The target is a C2 domain-containing protein from Percomorphaceae.

Target sequence: MESNVPLLLLVICSLNMVEAQLKLYNMRASKLPTNIFSTTDGYVKVICGSAVLGKTAVRNNDPNPWWEEEFTYFQAQENDVLKLEVYDSDILFDDLLGVCQRQIKVGTYTHDCYLDKGGTLHYTYTLG

Starting minibinder: DYLYIELKQLKILYIMATEVLEKKEKQAAKYLKALKNGKSMSEGEREQLIDAIKHVMAKIILTKILIEVIEEEIEEVEEAIKKQ

Here is the predicted structure of the unmutated complex.
Amino acid sequence: MESNVPLLLLVICSLNMVEAQLKLYNMRASKLPTNIFSTTDGYVKVICGSAVLGKTAVRNNDPNPWWEEEFTYFQAQENDVLKLEVYDSDILFDDLLGVCQRQIKVGTYTHDCYLDKGGTLHYTYTLG
Amino acid sequence: DYLYIELKQLKILYIMATEVLEKKEKQAAKYLKALKNGKSMSEGEREQLIDAIKHVMAKIILTKILIEVIEEEIEEVEEAIKKQ
């Protein structure tokens, strides 16, 4: 006798994927690289999974910027990759200072992320 | 007997499906409440939330249909056992 149990189990597992609300906030950086010939004009581009959530405003000439923007995403899933790209804004081409990546977990977490070009990004997220 | 094994498996699937439904209903309630209380929400955030609600509501409907299918399968197996 042919059983539908395996098909029904597959459908149940597909439906059991849990979407949650991601909130990203309290973004700031410390000691972003500077030089005597240019200003440090930092901003952060925010990605969760395959979704581009947006970017912060540029904080002109500030090696220790604080960004007031908060990002909300209602279709996030646990273990999605939260990706924060920190740029130094320029007239022609923005310079990527570093990338912070992390698989998100249910709860509230505060992280510090060292940037390849120097400086540290600080942020808090809540998933739930 | 294979019928009793099938029945046990279907009853387990029924419990799993009802738990999924409960989770989805709680998620929908949470998002609907956020829509009602989020007067300061940007237009883009509001559109994203509405899309999320539509997605969850569709999954609720599908889960309810799945539960009905499982209930029908259980009844068929119980009938077959009764006729042994």

All structures and binding outcomes described here are computed predictions, and none has been measured.

The first step mutates Ala52 to Met in the binder's second helix, where the alanine rests against target Gln75. Predicted binding is weaker, so the starting design remains the baseline. Methionine reaches target Glu19 and Phe74 as well as Gln75, but binder Tyr31 loses its hydrogen bond to the Phe74 backbone. The longer side chain probably crowds this corner of the interface.

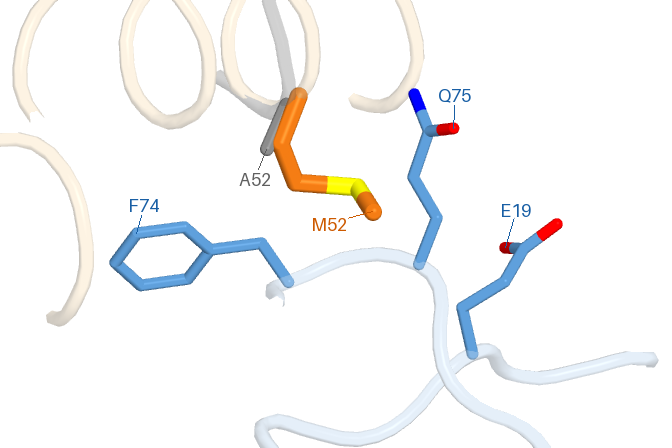
Ala52 to Met beside target Glu19, Phe74 and Gln75, with the old side chain gray, the new one orange and target residues blue. These views use one predicted model apiece and draw its polar contacts as dashes; a bond that most other predictions lack is treated as absent in the text.

Further along that helix, the next step changes Glu73 to Asp. The glutamate lies against target Asn4 and hydrogen-bonds to it. Predicted binding is essentially unchanged, and Glu73 stays. The shorter aspartate keeps the hydrogen bond but gives up the packing, while binder Glu6 meets target Ser3 and binder Ala52 meets target Phe74. These small shifts may offset one another.

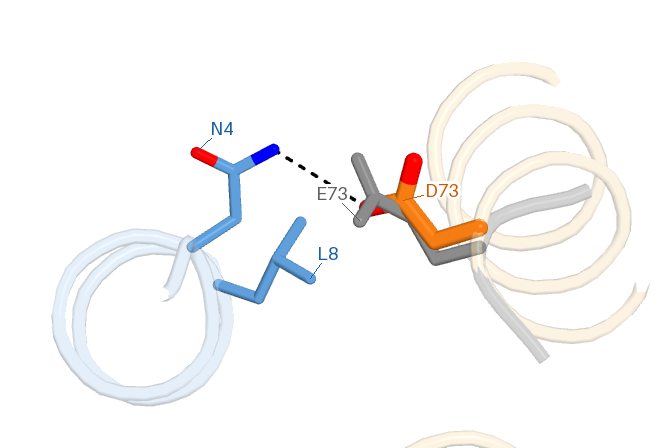
Glu73 to Asp, shown with target Asn4 and Leu8.

Leu62 to Val alters a second-helix residue that only grazes target Leu15. The mutation is predicted to be harmless but brings no gain, and is not kept. Valine does settle against Leu15, suggesting that either aliphatic side chain can serve here.

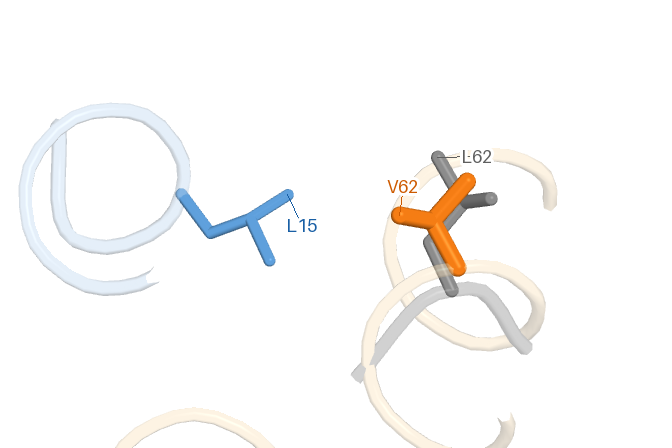
Leu62 to Val next to target Leu15.

In the binder's first helix, Lys24 to His replaces a side chain that hydrogen-bonds to the backbone of target Leu15 and Met17, where the target's helix gives way to a loop. Computed binding goes up, and His24 joins the baseline. Histidine keeps the bond to Leu15 and lies against target Val18. Binder Lys23, Tyr31 and Ala52 gain packing with target Val18, Gln21 and Phe74, respectively, while binder Gln27 loses its bond to the target Glu19 backbone and binder Lys59 leaves Leu15. A compact ring may suit this spot because it offers both a hydrogen bond and a flat face for the valine.

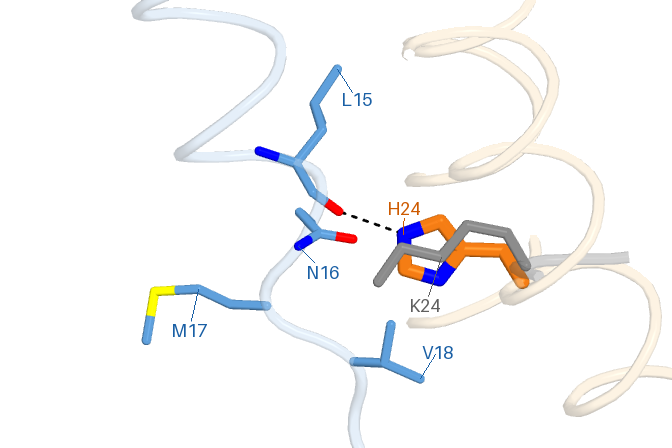
Lys24 to His among target Leu15, Asn16, Met17 and Val18.

The next step pairs Glu45 to Thr with Ala52 to Ile. In the baseline, Glu45 just brushes target Phe74, and Ala52 sits against target Phe74 and Gln75. Predicted binding is much weaker, and both mutations are dropped. Thr45 remains marginal, whereas Ile52 adds contact with target Glu19. Binder Gln27 regains its bond to the Glu19 backbone, but binder Tyr31 no longer packs against target Gln21. Bulk at position 52 is the likelier cause, given the methionine result, though this step cannot separate the mutations.

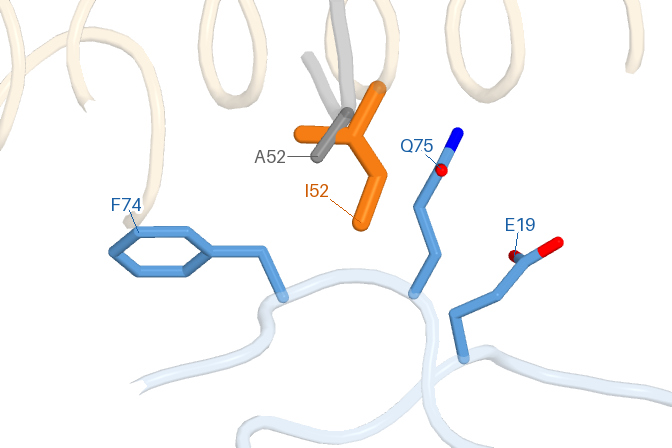
Ala52 to Ile with target Glu19, Phe74 and Gln75.

Leu66 to Arg changes a second-helix residue that lies against Val11 and Ile12 on the target's helix. The variant is a far poorer predicted binder, and Leu66 is retained. It cannot be placed reliably on the target, so its contacts are unknown. A plausible explanation is that arginine brings a charge onto a hydrophobic surface with nothing to compensate for the water it must shed.

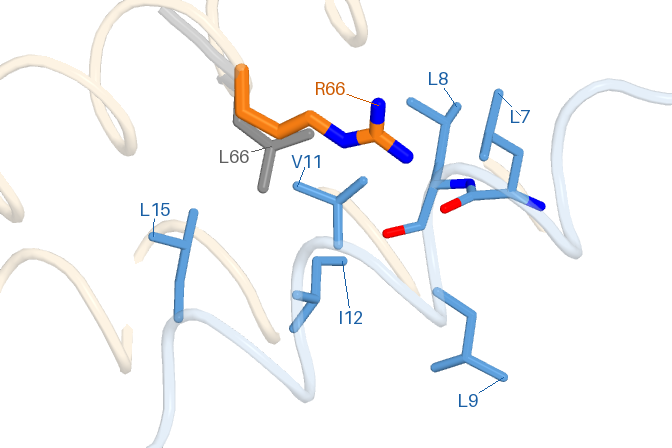
Leu66 to Arg, laid onto the baseline pose, with target Leu7, Leu8, Leu9, Val11, Ile12 and Leu15.

Gln48 to Asn shortens a second-helix side chain that touches target Tyr73 and Phe74 and hydrogen-bonds to the Phe74 backbone. Predicted binding is improved, and Asn48 is carried forward with His24. Asparagine preserves those contacts and adds a hydrogen bond to target Gln75, while binder Gln27 recovers its bond to the target Glu19 backbone. The shorter, less flexible side chain seems to hold the same amide group in a more useful place.

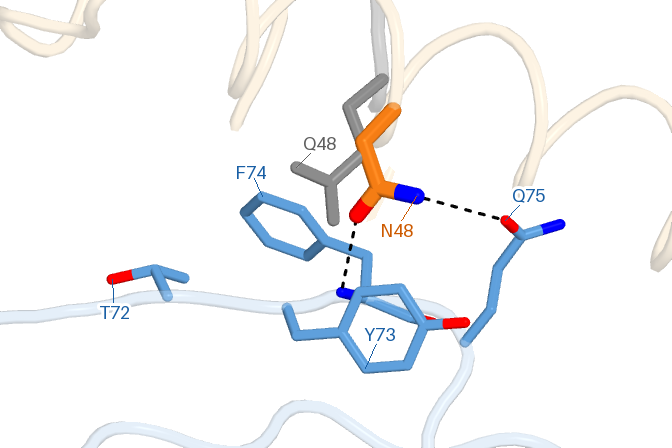
Gln48 to Asn alongside target Thr72, Tyr73, Phe74 and Gln75.

Leu66 to Arg comes up again on this updated baseline, where the leucine still contacts target Val11 and Ile12. Computed binding goes down sharply, and the mutation is discarded. Once more no trustworthy bound arrangement emerges, which is consistent with this patch needing a nonpolar partner.

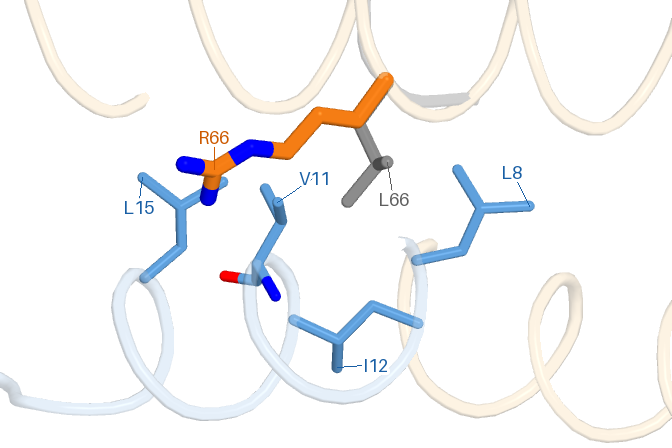
Leu66 to Arg, superimposed on the baseline pose, near target Leu8, Val11, Ile12 and Leu15.

Leu10 to Gln acts on the first helix, where the leucine touches target Val5. Predicted binding stays about level, so the baseline keeps leucine. Glutamine maintains the Val5 contact and hydrogen-bonds to target Asn4, while binder Ile70 loses contact with target Leu8. This end of the interface may be exposed enough to accept a polar group.

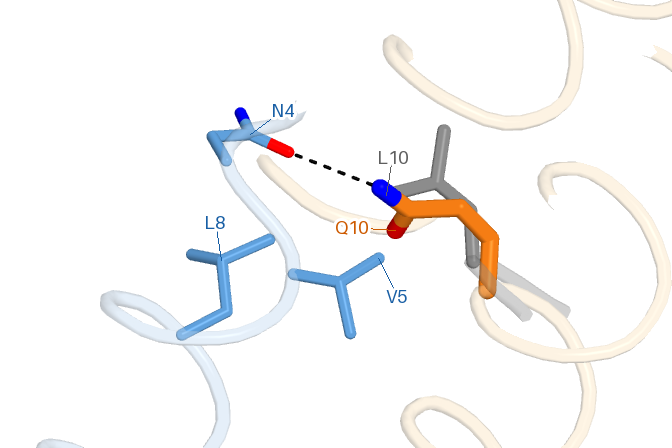
Leu10 to Gln with target Asn4, Val5 and Leu8.

The following step mutates Tyr31 to Met, also in the first helix. The tyrosine packs against target Gln21 and Phe74 and hydrogen-bonds to the backbone of each. The change is predicted to be harmful and is not adopted. Methionine makes only glancing contact with Phe74 and forms neither bond. A thin, flexible chain apparently cannot fill the space that the aromatic ring occupies.

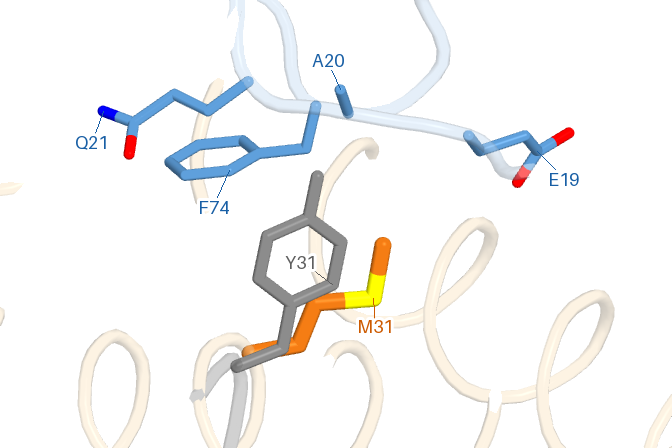
Tyr31 to Met amid target Glu19, Ala20, Gln21 and Phe74.

Leu13 to Phe and Ala52 to Val are made together. Leu13, in the first helix, nestles among target Val5, Leu8, Leu9 and Ile12, while Ala52 meets target Phe74 and Gln75. Predicted binding is greatly reduced, and neither mutation is kept. Both new residues retain the old partners, but binder Leu10, Ala17 and Lys23 lose their contacts with target Val5, Ile12 and Val18, respectively. Binder Ser42 gains a bond to the target Leu53 backbone, and binder Glu45 meets target Phe71. The pattern suggests that added bulk shifts the binder on the target, although neither mutation can be blamed alone.

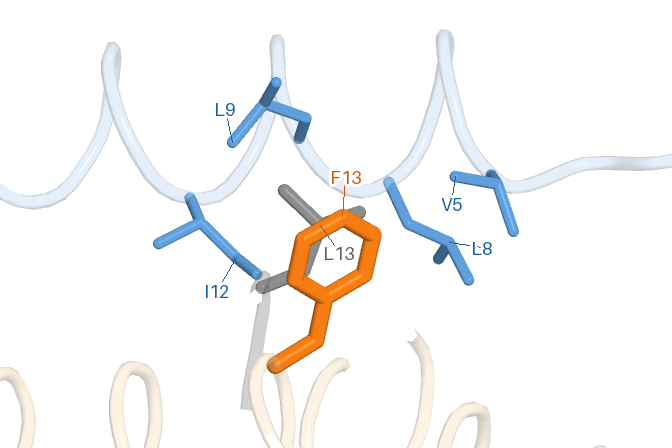
Leu13 to Phe among target Val5, Leu8, Leu9 and Ile12.

Gln9 to Glu puts a charge on a first-helix residue that rests against target Val5. Computed binding hardly moves, and Gln9 stays. Glutamate makes the same contact, probably because the packing relies on the hydrocarbon stretch that both side chains share.

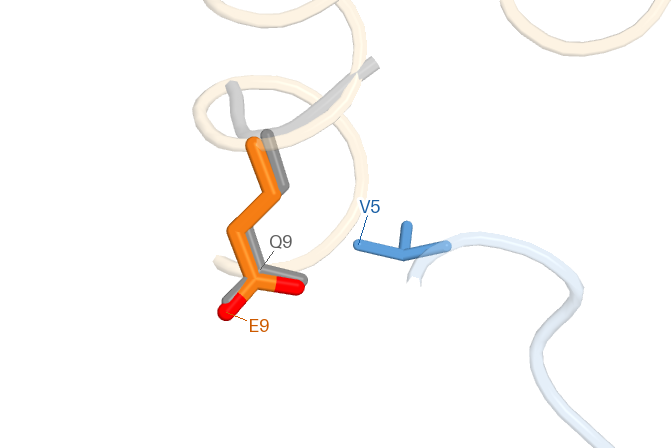
Gln9 to Glu beside target Val5.

Another step combines Tyr31 to Phe with Val56 to Ile. Tyr31 has its packing and backbone hydrogen bonds at target Gln21 and Phe74, whereas Val56, in the second helix, has no consistent target contact. The result is a better predicted binder, and both mutations enter the baseline. Phe31 gives up the hydrogen bonds but lies against target Glu19, Ala20, Gln21 and Phe74, and Ile56 lightly brushes Glu19. Binder Gln27 gains a bond to the target Gly128 backbone, binder His55 packs against Glu19, and binder Lys59 returns to target Leu15, while binder Ala52 leaves target Gln75. The ring at position 31 thus appears to matter more than its hydroxyl, but the gain can only be credited to the pair.

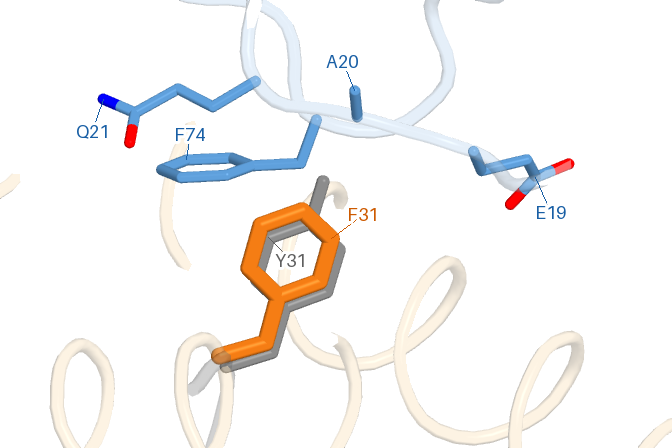
Tyr31 to Phe with target Glu19, Ala20, Gln21 and Phe74.

Gln27 to Arg replaces a first-helix residue that now touches target Val18 and hydrogen-bonds to the backbone of target Glu19 and Gly128. Predicted binding is weaker, so Gln27 remains. Arginine keeps the backbone bonds but loses Val18, and binder His55 loses its packing and hydrogen bond with Glu19. Binder Lys59 forms a salt bridge to Glu19, and binder Asp51 and Ala52 engage target Gln75, but these gains apparently do not make up for the disturbed fit along the loop.

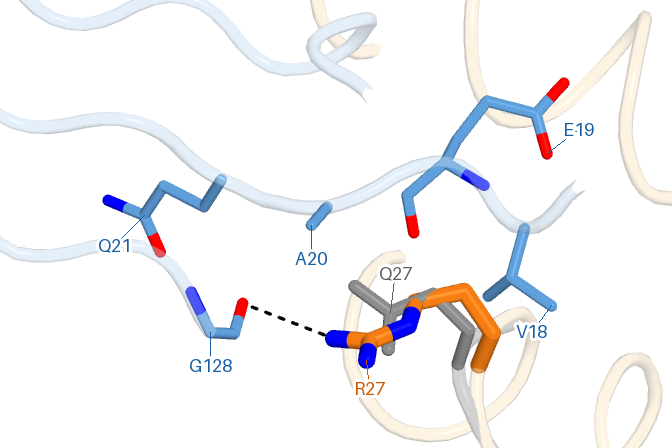
Gln27 to Arg near target Val18, Glu19, Ala20, Gln21 and Gly128.

Gln27 to Tyr starts from the same glutamine and its contacts with target Val18, Glu19 and Gly128. Computed binding goes down, leaving the baseline as it is. Tyrosine lies against target Val18, Ala20 and Gly128 without making the backbone hydrogen bonds, and binder Phe31 and His55 lose their packing against Glu19. Both replacements at this position are larger than glutamine and disturb neighbors around Glu19, which suggests that room is limited.

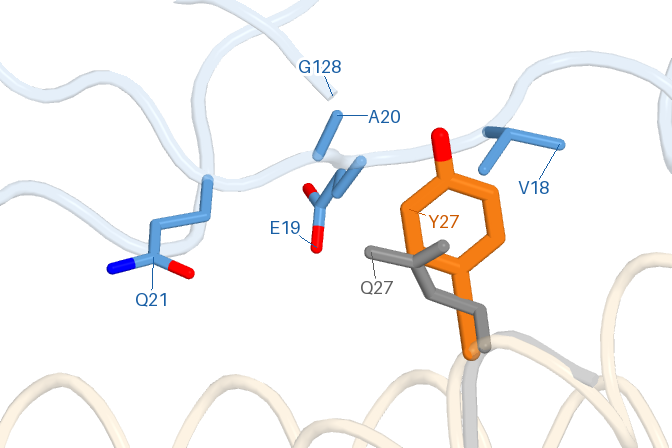
Gln27 to Tyr near target Val18, Glu19, Ala20, Gln21 and Gly128.

His55 to Arg changes a second-helix residue that packs against target Glu19 and hydrogen-bonds to it and to target Gln75. Predicted binding is about the same, and His55 is retained. Arginine keeps the packing and the Gln75 bond, but not the bond to Glu19, which instead gains a salt bridge from binder Lys59 and packing from binder Ile56. Binder Asn48 trades its bond to Gln75 for one involving backbone. The polar network seems able to rearrange at little cost.

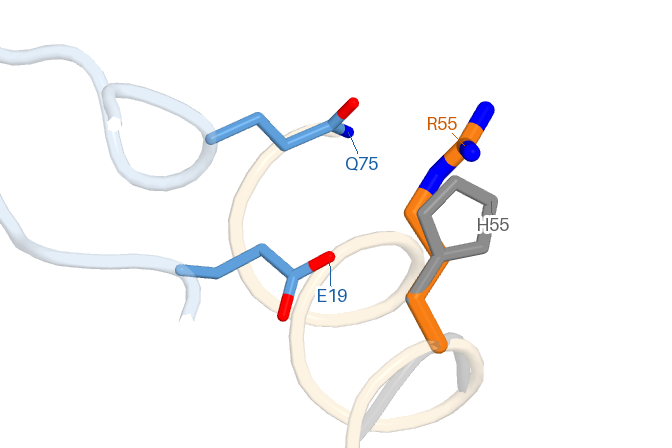
His55 to Arg with target Glu19 and Gln75.

The best design overall carries Lys24 to His, Tyr31 to Phe, Gln48 to Asn and Val56 to Ile, and its predicted binding is far stronger than that of the starting design, with a confidently modelled interface.

Final sequence: DYLYIELKQLKILYIMATEVLEKHEKQAAKFLKALKNGKSMSEGERENLIDAIKHIMAKIILTKILIEVIEEEIEEVEEAIKKQ

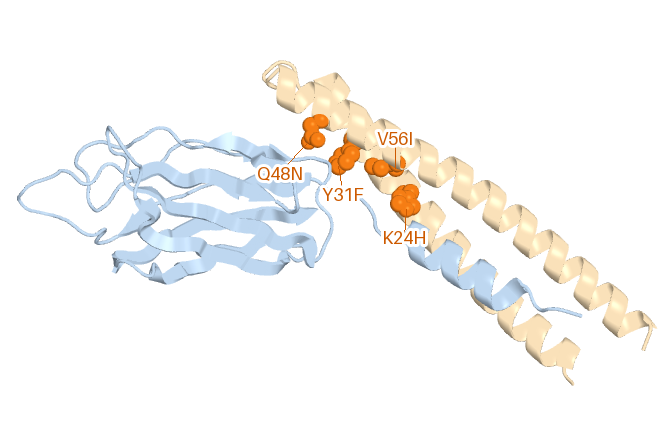
The whole final complex, with the target pale blue, the binder pale orange and the side chains that differ from the start as orange spheres.

Against this target, the predictions favor a binder that covers both the hydrophobic helix and the neighboring loops. Along target Val5 to Leu15, binder Leu13, Met16, Ala17, Val20, Leu66 and Ile70 supply a nonpolar face. Arginine at position 66 is predicted to be very harmful, and phenylalanine at 13 is suspect, though seen only in a paired mutation. Binder positions 9, 10, 55, 62 and 73 accept the substitutions tried without predicted gain.

Around target Val18 to Gln21, Phe74 and Gln75, the predictions favor closely fitting binder side chains: histidine at 24, glutamine at 27 and asparagine at 48, each combining packing with hydrogen bonding to the target's backbone, and an aromatic ring at 31, best as phenylalanine accompanied by Ile56. They also favor keeping position 52 small, since every variant with a larger residue there is a poorer predicted binder. Extra bulk at 27 or 52 is best avoided even when it adds contacts, because it tends to cost neighboring residues theirs.